# Shaping a nanobody to a Flavobacterium lipocalin-like protein

The target is a lipocalin-like protein from Flavobacterium. The site spans strands, a helix and nearby loops, and mixes aromatic side chains with polar and charged ones.

Target sequence: MMKKLIVLLSLVFMYSCSSDESQDGMSIDGGYNINAKINPPQWIQGTWIDSKGQIFEFTKSDITCNSYGNLYSAKGEVQYYIIQDEDPEITQTQTDDSYILQYKNSASSKRTYSFVKISDTEIESKGAFKGIYTKK

Starting nanobody: QVQLQESGGGLVQPGGSLRLSCAASGFNISRYAMSWVRQAPGEGREWVSSIDAVGGLTFYAKSVKGRFTIARDNVKNTLYLLMDSLKSDDTAVYYCAKGGLLSPDNIDSWGQGTQVTVSS

Co-folded model of the target and the binder:
């Protein structure tokens, strides 16, 4: 319970409370700087909602999606792989009107977030949680 | 109307195997992350495993990875936990949960639980 709960609480903490400046671009435990690897561009930062009530939230260091009451976090999933000693491979590509974040573990499990800017108020997700989202 | 009914628990010796099932009704499990959470006597709830809604990715607590397998059957609307190489530390009530991806804190609904006891 205690060790396992601590790991779960750490993941929950990272999802709900981790705007902590102590992760200021550098992790002491492994030299892995997840905040430097996940950097949504400024134009996508904020909260976006689709017609089904799914909610993307983009920060300078994470993508989260609330999908039917379940919170997904790119940073949280990458941290899951790190805790499992799976050395995740992260790629991030962006242009003026698109943003792609992909990560996979050493066992080749992969998640892709892919977004296209339609306008200042609309984006399309072509990857996970597909659909048209409007800025809140 | 969301209902989750677990079955398949029981008494098993160390090293044994069990298959837990969770029949879901009132929603399509294909639209939701689904999880197994367990609670040992005198302990808080511990997240065990999840399967996501999008790509079928599976996630496991470090203590069970390599021994447990989460799966679902969208046609039967049923979630499974295949447990191999069981240890005494796995003794707990196991709950099927709607939601709870990577955490016991984001659970929308859960079942009544099924007891798993690992004892010689």
């Amino acid at each position: 319970m205690m060790k396992k709960l601590i790991v779960l609480l750490s993941l929950v903490f990272m999802y709900s409370c981790s705007s902590d400046e102590s992760q200021d671009g550098m992790s002491i435990d492994g030299g892995y700087n997840i905040n430097a690897k996940i950097n949504p561009p400024q134009w996508i930062q904020g909260t976006w909602i689709d017609s089904k009530g799914q909610i993307f939230e983009f920060t300078k260091s994470d993508i989260t999606c609330n999908s039917y009451g379940n919170l997904y976090s790119a940073k949280g999933e990458v941290q899951y792989y790190i805790i499992q000693d799976e050395d995740p491979e992260i790629t991030q590509t962006q242009t003026d009107d698109s943003y792609i974040l992909q990560y996979k573990n050493s066992a080749s499990s992969k998640r892709t977030y892919s977004f296209v800017k339609i306008s200042d108020t609309e984006i399309e997700s072509k990857g996970a949680f597909k659909g048209i989202y409007t800025k809140k | 109307q969301v209902q989750l009914q677990e079955s398949g628990g029981g008494l098993v010796q160390p090293g044994g195997s069990l298959r837990l099932s969770c029949a879901a009704s009132g929603f399509n499990i294909s639209r939701y992350a689904m999880s197994w959470v367990r609670q040992a006597p005198g302990e808080g709830r511990e997240w065990v495993s999840s399967i996501d809604a999008v790509g079928g990715l599976t996630f496991y607590a470090k203590s069970v990875k390599g021994r447990f397998t989460i799966a679902r059957d969208n046609v039967k609307n049923t979630l499974y936990l295949l447990m191999d190489s069981l240890k005494s530390d796995d003794t707990a009530v196991y709950y099927c949960a709607k939601g709870g991806l990577l955490s016991p804190d984001n659970i929308d609904s859960w079942g009544q639980g099924t007891q798993v006891t690992v004892s010689s």

Residues are numbered sequentially along each chain, not by an antibody scheme. All structures and binding effects here are computed; none is measured.

In the starting model, the binder's CDR1 meets target Tyr68 and Asn70, and CDR3 rests against target Tyr72 and Tyr80. CDR2 stretches across the target from Phe129, past Tyr72 and Arg111, to Tyr80. Each round mutates the best design so far, called the working design.

## Round 1: p.Val54Asp + p.Phe59Ile

In CDR2, Val54 lies against target Ala128 and Phe129, and Phe59 against target Glu77 and Tyr80. In the prediction, these mutations seem to hurt binding, and they are dropped. No reliable placement of the binder emerges. A carboxylate may be costly beside a nonpolar patch, although its effect cannot be separated from that of Ile59.

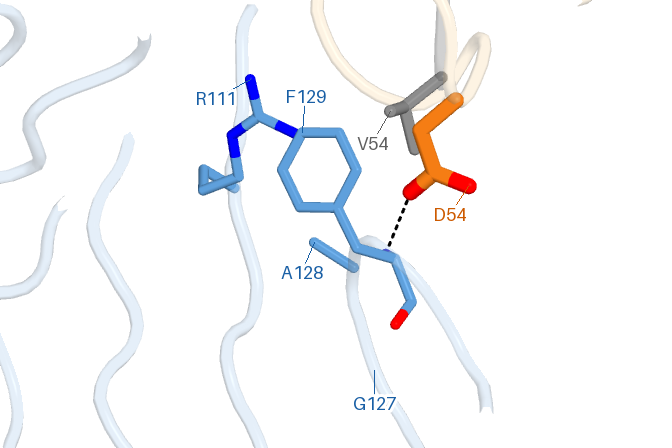
Binder p.Val54Asp with target Arg111, Ala128 and Phe129, showing the old side chain in gray, the new in orange and the target residues in blue. The close-ups each come from a single predicted structure, whose polar contacts are dashed; some don't hold up in repeat predictions, and the text doesn't count them.

## Round 2: p.Val54Trp + p.Leu101Tyr

Binder Val54 covers target Ala128 and Phe129, while Leu101 of CDR3 leans on target Tyr72. The binder with both mutations is predicted to outbind the working design by a wide margin, and replaces it.

Trp54 keeps the valine's partners and adds target Tyr72, Arg111 and Tyr113. Tyr101 stays on target Tyr72 and hydrogen-bonds to Glu77. The binder shifts, gaining backbone hydrogen bonds between CDR1 and target Asn70 but bringing its Asp52 near the like-charged target Glu77. A broad indole plausibly suits this cluster of rings and arginine, though the round isolates neither mutation.

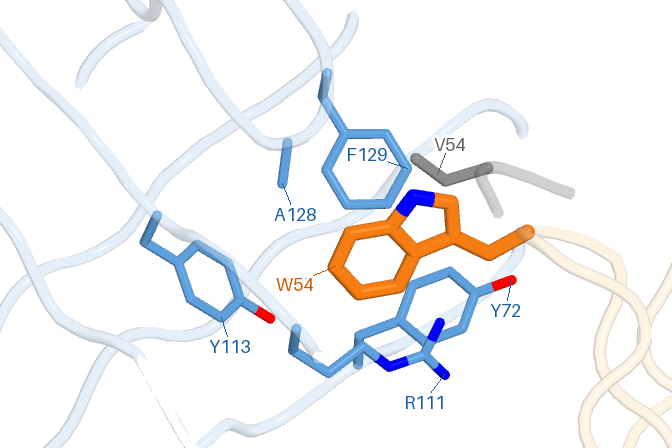
Binder p.Val54Trp among target Tyr72, Arg111, Tyr113, Ala128 and Phe129.

## Round 3: p.Asp105Tyr

Asp105 of CDR3 has no lasting contact across the interface. Against the target, the variant is computed to perform far worse than the working design, so aspartate stays. The complex cannot be modelled with confidence, and contacts do not explain the loss. The aspartate may support the loop's shape.

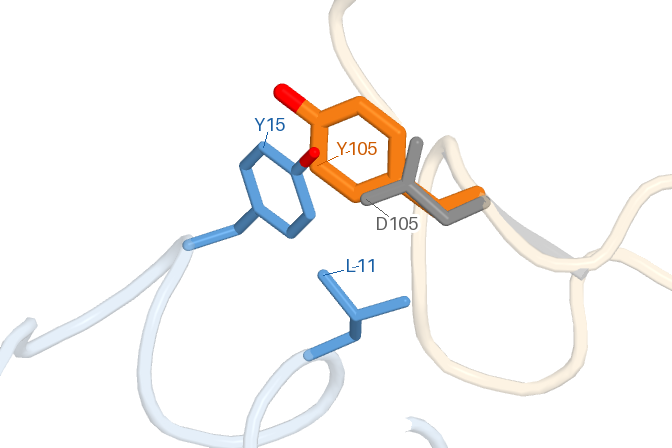
Binder p.Asp105Tyr, overlaid on the earlier design's pose, with target Leu11 and Tyr15.

## Round 4: p.Arg31Met + p.Leu57Phe

Arg31 of CDR1 makes a backbone hydrogen bond to target Asn70, and Leu57 of CDR2 rests on target Ser109 and Arg111. The pair seems to weaken predicted binding and is set aside.

Met31 preserves the backbone bond, while Phe57 touches target Asn105 and Ser109 but leaves Arg111. Either that lost contact or the removal of the binder's arginine could be responsible.

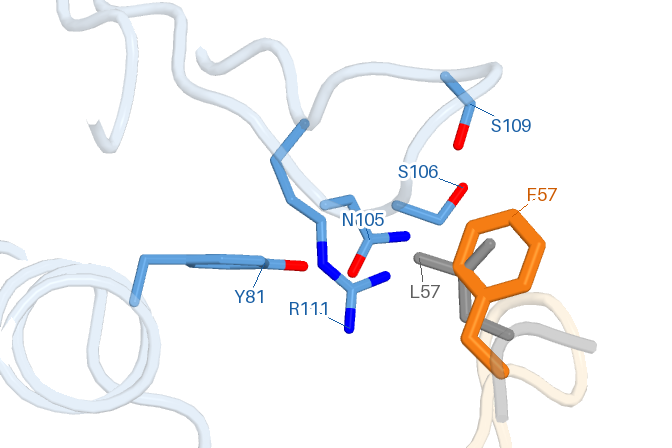
Binder p.Leu57Phe with target Tyr81, Asn105, Ser109 and Arg111.

## Round 5: p.Leu57His

Binder Leu57, still against target Ser109 and Arg111, now changes alone. The binder with histidine is expected to underperform the working design badly, and leucine remains.

In a shifted pose, His57 touches both target residues and even hydrogen-bonds to them, so the contacts offer no obvious cause. Perhaps the new bonds fail to repay the cost of stripping water from a polar ring.

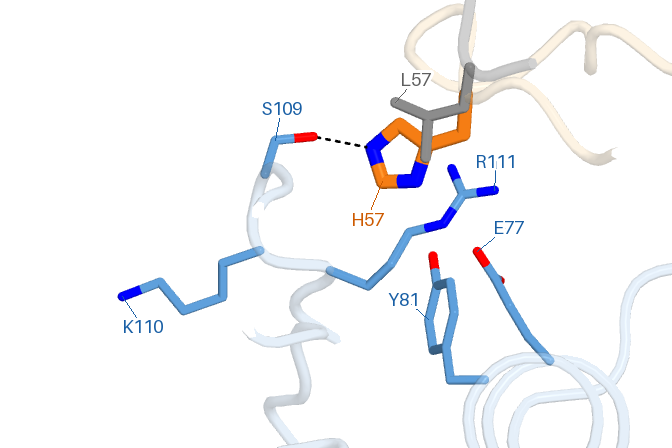
Binder p.Leu57His with target Ser109, Lys110 and Arg111.

## Round 6: p.Ala33Ser + p.Phe59Asp

Ala33 of CDR1 has a backbone hydrogen bond to target Asn70, and binder Phe59 meets target Tyr80. The modelled variant performs far worse than the working design and is discarded.

It yields no dependable pose. Asp59 would exchange a nonpolar contact for a negative charge near target Glu77, a likely penalty, but Ser33 may also contribute.

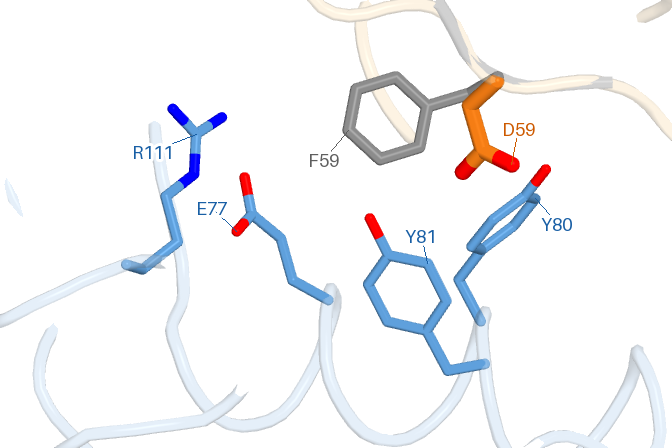
Binder p.Phe59Asp, overlaid on the earlier design's pose, with target Glu77, Tyr80 and Tyr81.

## Round 7: p.Ala53Ser + p.Gly55Gln

In CDR2, Ala53 forms a backbone hydrogen bond with target Tyr72, and Gly55 only grazes target Arg111. These mutations seem to help predicted binding, and both enter the working design.

Ser53 retains the backbone bond and adds hydrogen bonds to target Asn70 and Tyr72. Gln55 lies along target Arg111, bonding to it and to the backbone of Lys110. The gain probably comes from reaching polar groups that the smaller residues could not, with each mutation's share unknown.

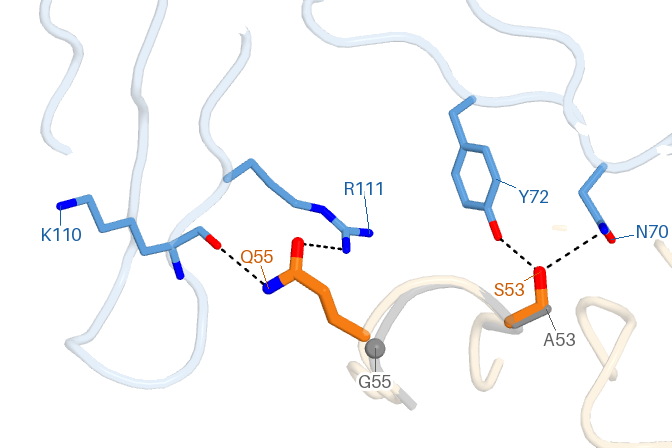
Binder p.Ala53Ser + p.Gly55Gln with target Asn70, Tyr72, Lys110 and Arg111.

## Round 8: p.Ser53Val + p.Trp54Val

Binder Ser53 bonds to target Asn70 and Tyr72, and Trp54 spans the target's aromatic cluster. The binder with two valines is predicted to fall far short of the working design and is not kept.

The pose moves. Val53 holds target Tyr72 through packing and the backbone bond but loses the hydroxyl's bonds, while Val54 reaches only target Ala128 and Phe129. Both losses plausibly matter.

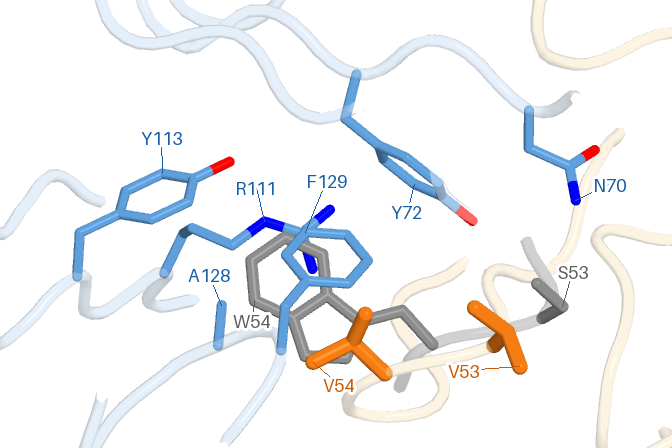
Binder p.Ser53Val + p.Trp54Val with target Asn70, Tyr72, Arg111, Tyr113 and Phe129.

## Round 9: p.Tyr32Leu + p.Asn106Leu

Tyr32 of CDR1 brushes target Tyr68 and Asn70, and Asn106 of CDR3 brushes target Leu71. Against the target, this variant is computed to fare worse than the working design, which stands.

Leu32 remains marginal, while Leu106 picks up Lys4 and Leu5 near the target's amino terminus. The added packing leaves the decline unexplained.

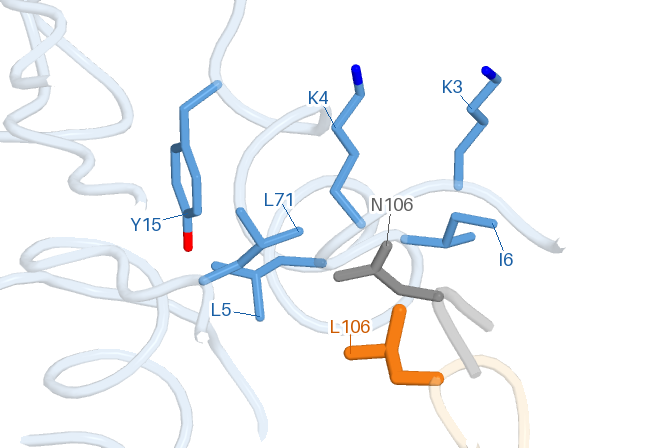
Binder p.Asn106Leu with target Lys4, Leu5 and Leu71.

## Round 10: p.Tyr32Leu + p.Ser53Thr

Binder Tyr32 sits lightly on target Tyr68 and Asn70, whereas Ser53 hydrogen-bonds to target Asn70 and Tyr72. The combination seems to hurt modelled binding and is dropped.

Leu32 changes little at the interface, but Thr53 scarcely reaches the serine's partners. Its extra methyl may keep the hydroxyl from lining up. Leu32 has now appeared in two weaker predictions, so it may carry a cost too.

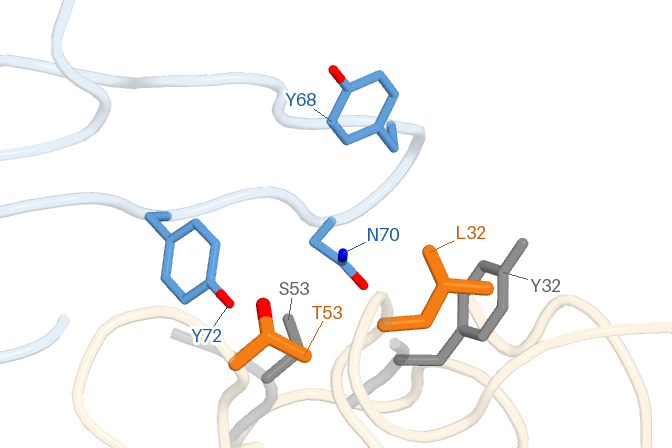
Binder p.Tyr32Leu + p.Ser53Thr with target Tyr68, Asn70 and Tyr72.

## Round 11: p.Phe59Val + p.Pro104Met

Binder Phe59 now rests on Tyr80 and Tyr81 of the target helix, and Pro104 of CDR3 has no regular partner. The binder with these mutations roughly matches the working design in predicted binding and does not replace it.

Val59 keeps target Tyr80, and Met104 finds no stable contact. As the binder shifts, framework Trp47 leaves target Tyr80, while framework Lys62 and Lys65 gain contacts with target Ile83 and Gln84. These gains may offset the smaller side chain.

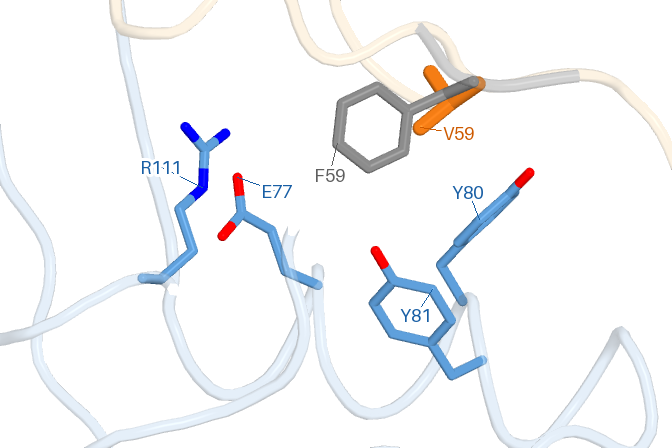
Binder p.Phe59Val with target Glu77, Tyr80 and Tyr81.

## Round 12: p.Trp54Ile + p.Asn106Thr

Binder Trp54 contacts target Tyr72, Arg111, Tyr113, Ala128 and Phe129, while Asn106 skims target Leu71. The variant is predicted to perform worse than the working design and is set aside.

Ile54 keeps all those partners except Tyr113, and Thr106 makes no steady contact. The pose shifts, and binder Arg31 and Ser53 lose their hydrogen bonds to target Asn70. Isoleucine probably fills the site less fully than tryptophan, though it is not tested alone.

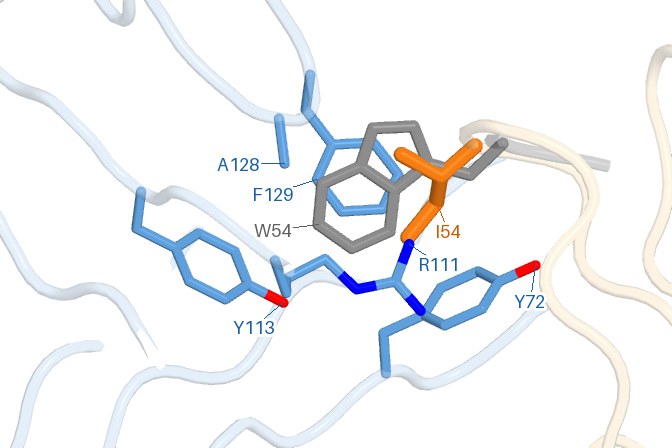
Binder p.Trp54Ile with target Tyr72, Arg111, Tyr113, Ala128 and Phe129.

## Round 13: p.Ser53Phe + p.Phe59Tyr

Binder Ser53 offers its hydroxyl to target Asn70 and Tyr72, and Phe59 lies on target Tyr80 and Tyr81. By computation, the pair seems to impair binding, and neither mutation is retained.

Phe53 trades the hydroxyl's bonds for packing against target Ser67, Asn70, Tyr72 and Phe129, and Tyr59 loses target Tyr81. Binder Gln55 also releases the backbone of target Lys110, and Leu57 slides off target Ser109 and Arg111. The added bulk may push CDR2 out of register.

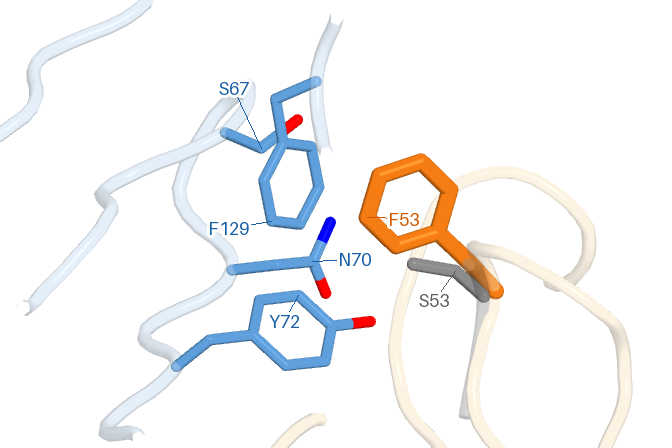
Binder p.Ser53Phe with target Ser67, Asn70, Tyr72 and Phe129.

## Round 14: p.Leu57Phe + p.Asn106Thr

Binder Leu57 sits on target Ser109 and Arg111, and Asn106 just reaches target Leu71. The binder with this pair is predicted to outbind the working design and takes its place.

Phe57 spreads over target Asn105, Ser109, Lys110 and Arg111 in an adjusted pose, while Thr106 has no lasting partner. Unlike in round 4, the ring keeps target Arg111, possibly helped by binder Gln55 nearby. Both mutations have appeared in losing pairs, so their value may depend on the surrounding sequence.

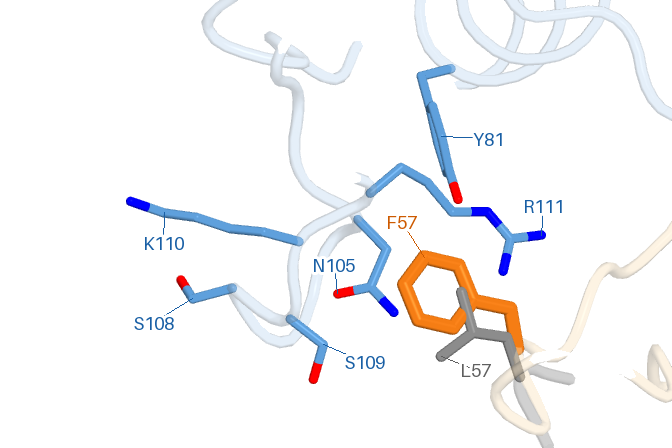
Binder p.Leu57Phe with target Asn105, Ser109, Lys110 and Arg111.

## Round 15: p.Trp54Ile + p.Gln55Gly

Binder Trp54 occupies the aromatic cluster, and Gln55 bonds to target Arg111 and the Lys110 backbone. Against the target, the variant is expected to perform far worse than the working design, and it is discarded.

Ile54 misses target Tyr72 and Tyr113, and Gly55 holds nothing. With the resulting shift, binder Ser53 loses its bond to target Asn70. The larger drop than in round 12 suggests that Gln55 matters, although the backgrounds differ.

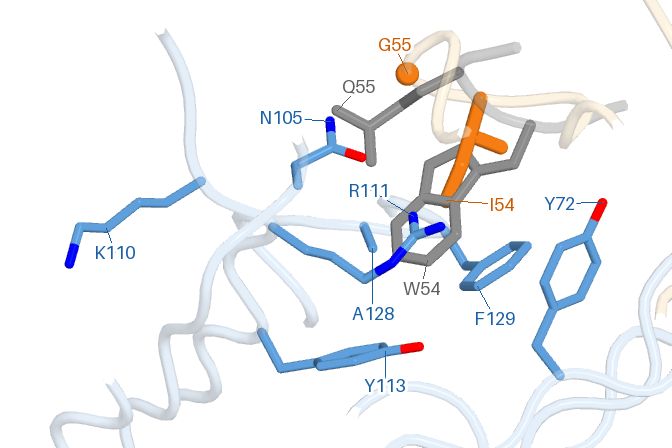
Binder p.Trp54Ile + p.Gln55Gly with target Tyr72, Lys110, Arg111, Tyr113 and Phe129.

## Round 16: p.Tyr101Leu

Binder Tyr101 touches target Tyr72 and Glu77, hydrogen-bonding to the latter. Restoring leucine seems to help predicted binding, and the mutation is carried forward.

Leu101 contacts only target Tyr72, but binder Asp52 no longer sits close to target Glu77. Relief of that repulsion may outweigh the lost bond. The result also points to Trp54 as the likelier source of the gain in round 2.

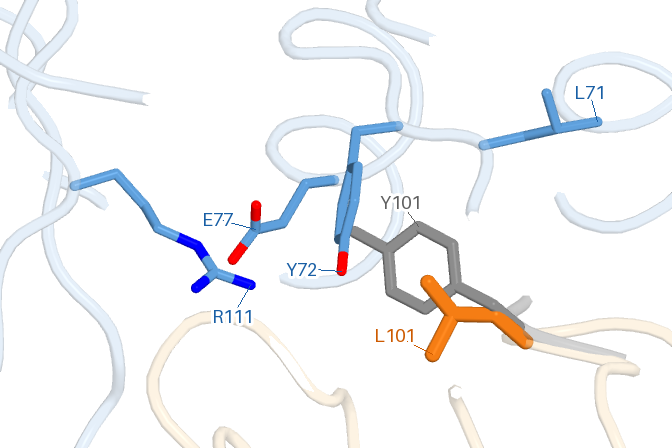
Binder p.Tyr101Leu with target Leu71, Tyr72, Glu77 and Arg111.

## Round 17: p.Leu102Val + p.Ser103Val

In CDR3, Leu102 leans on target Tyr80, and Ser103 grazes target Leu9. The binder with both valines is computed to be about level with the working design, which is kept.

The pose shifts, Val102 only skims target Leu8 and Leu71, and Val103 brushes the same Leu71. Binder Leu101 also leaves target Tyr72. That so little follows suggests this CDR3 packing is secondary.

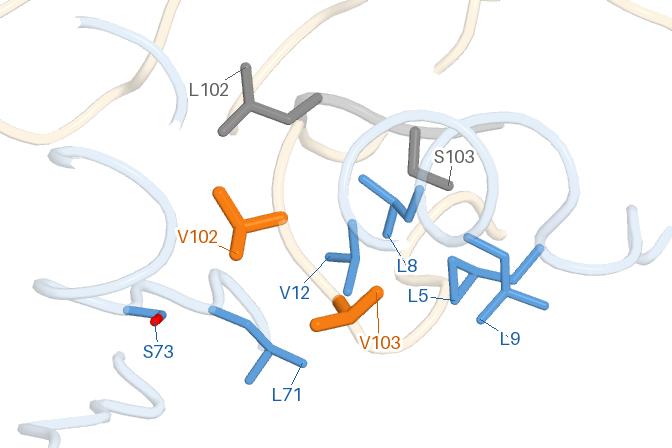
Binder p.Leu102Val + p.Ser103Val, with the old binder overlaid on the new pose, beside target Leu8, Leu9 and Leu71.

## The resulting design and what the target favors

The best design is that of round 16, carrying p.Ala53Ser + p.Val54Trp + p.Gly55Gln + p.Leu57Phe + p.Asn106Thr. It is predicted to bind far better than the start, through a confidently modelled interface.

Final nanobody: QVQLQESGGGLVQPGGSLRLSCAASGFNISRYAMSWVRQAPGEGREWVSSIDSWQGFTFYAKSVKGRFTIARDNVKNTLYLLMDSLKSDDTAVYYCAKGGLLSPDTIDSWGQGTQVTVSS

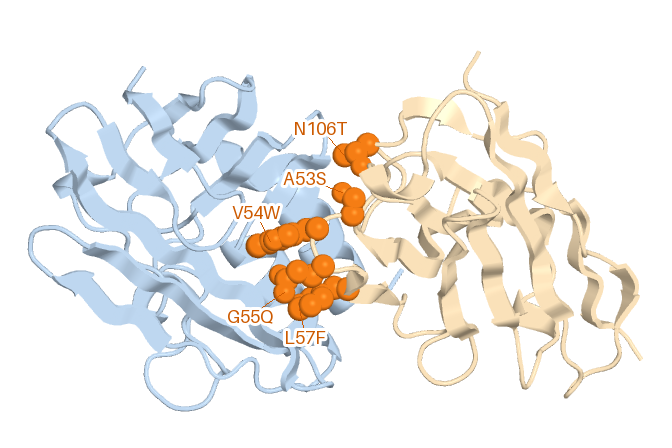
The whole final complex, with the target in pale blue, the binder in pale orange and side chains that differ from the start as orange spheres.

The predictions favor an interface carried by CDR2. Binder position 54 does best with a large aromatic that bridges target Tyr72, Arg111, Tyr113, Ala128 and Phe129. On either side, the preference is polar: a small serine at 53 for target Asn70 and Tyr72, and a long glutamine at 55 for target Lys110 and Arg111. Position 57 suits a nonpolar side chain that stays on target Arg111, and 59 a nonpolar one against target Tyr80. Most of these preferences are inferred from paired mutations.

At binder position 101, leucine is favored over tyrosine. Backbone bonds tie CDR1 to target Asn70 and framework Tyr60 to target Tyr80 and Gln84. Binder Asp52, Lys62 and Lys65, never mutated here, form salt bridges with target Arg111, Asp85 and Glu86, respectively.

The predictions disfavor variants that shrink binder position 54, enlarge 53 beyond serine, put aspartate at 54 or 59, place histidine at 57, or exchange Asp105 for tyrosine. Extra hydrogen bonds alone do not ensure better predicted binding; the favored designs combine them with broad packing around target Tyr72 and Arg111.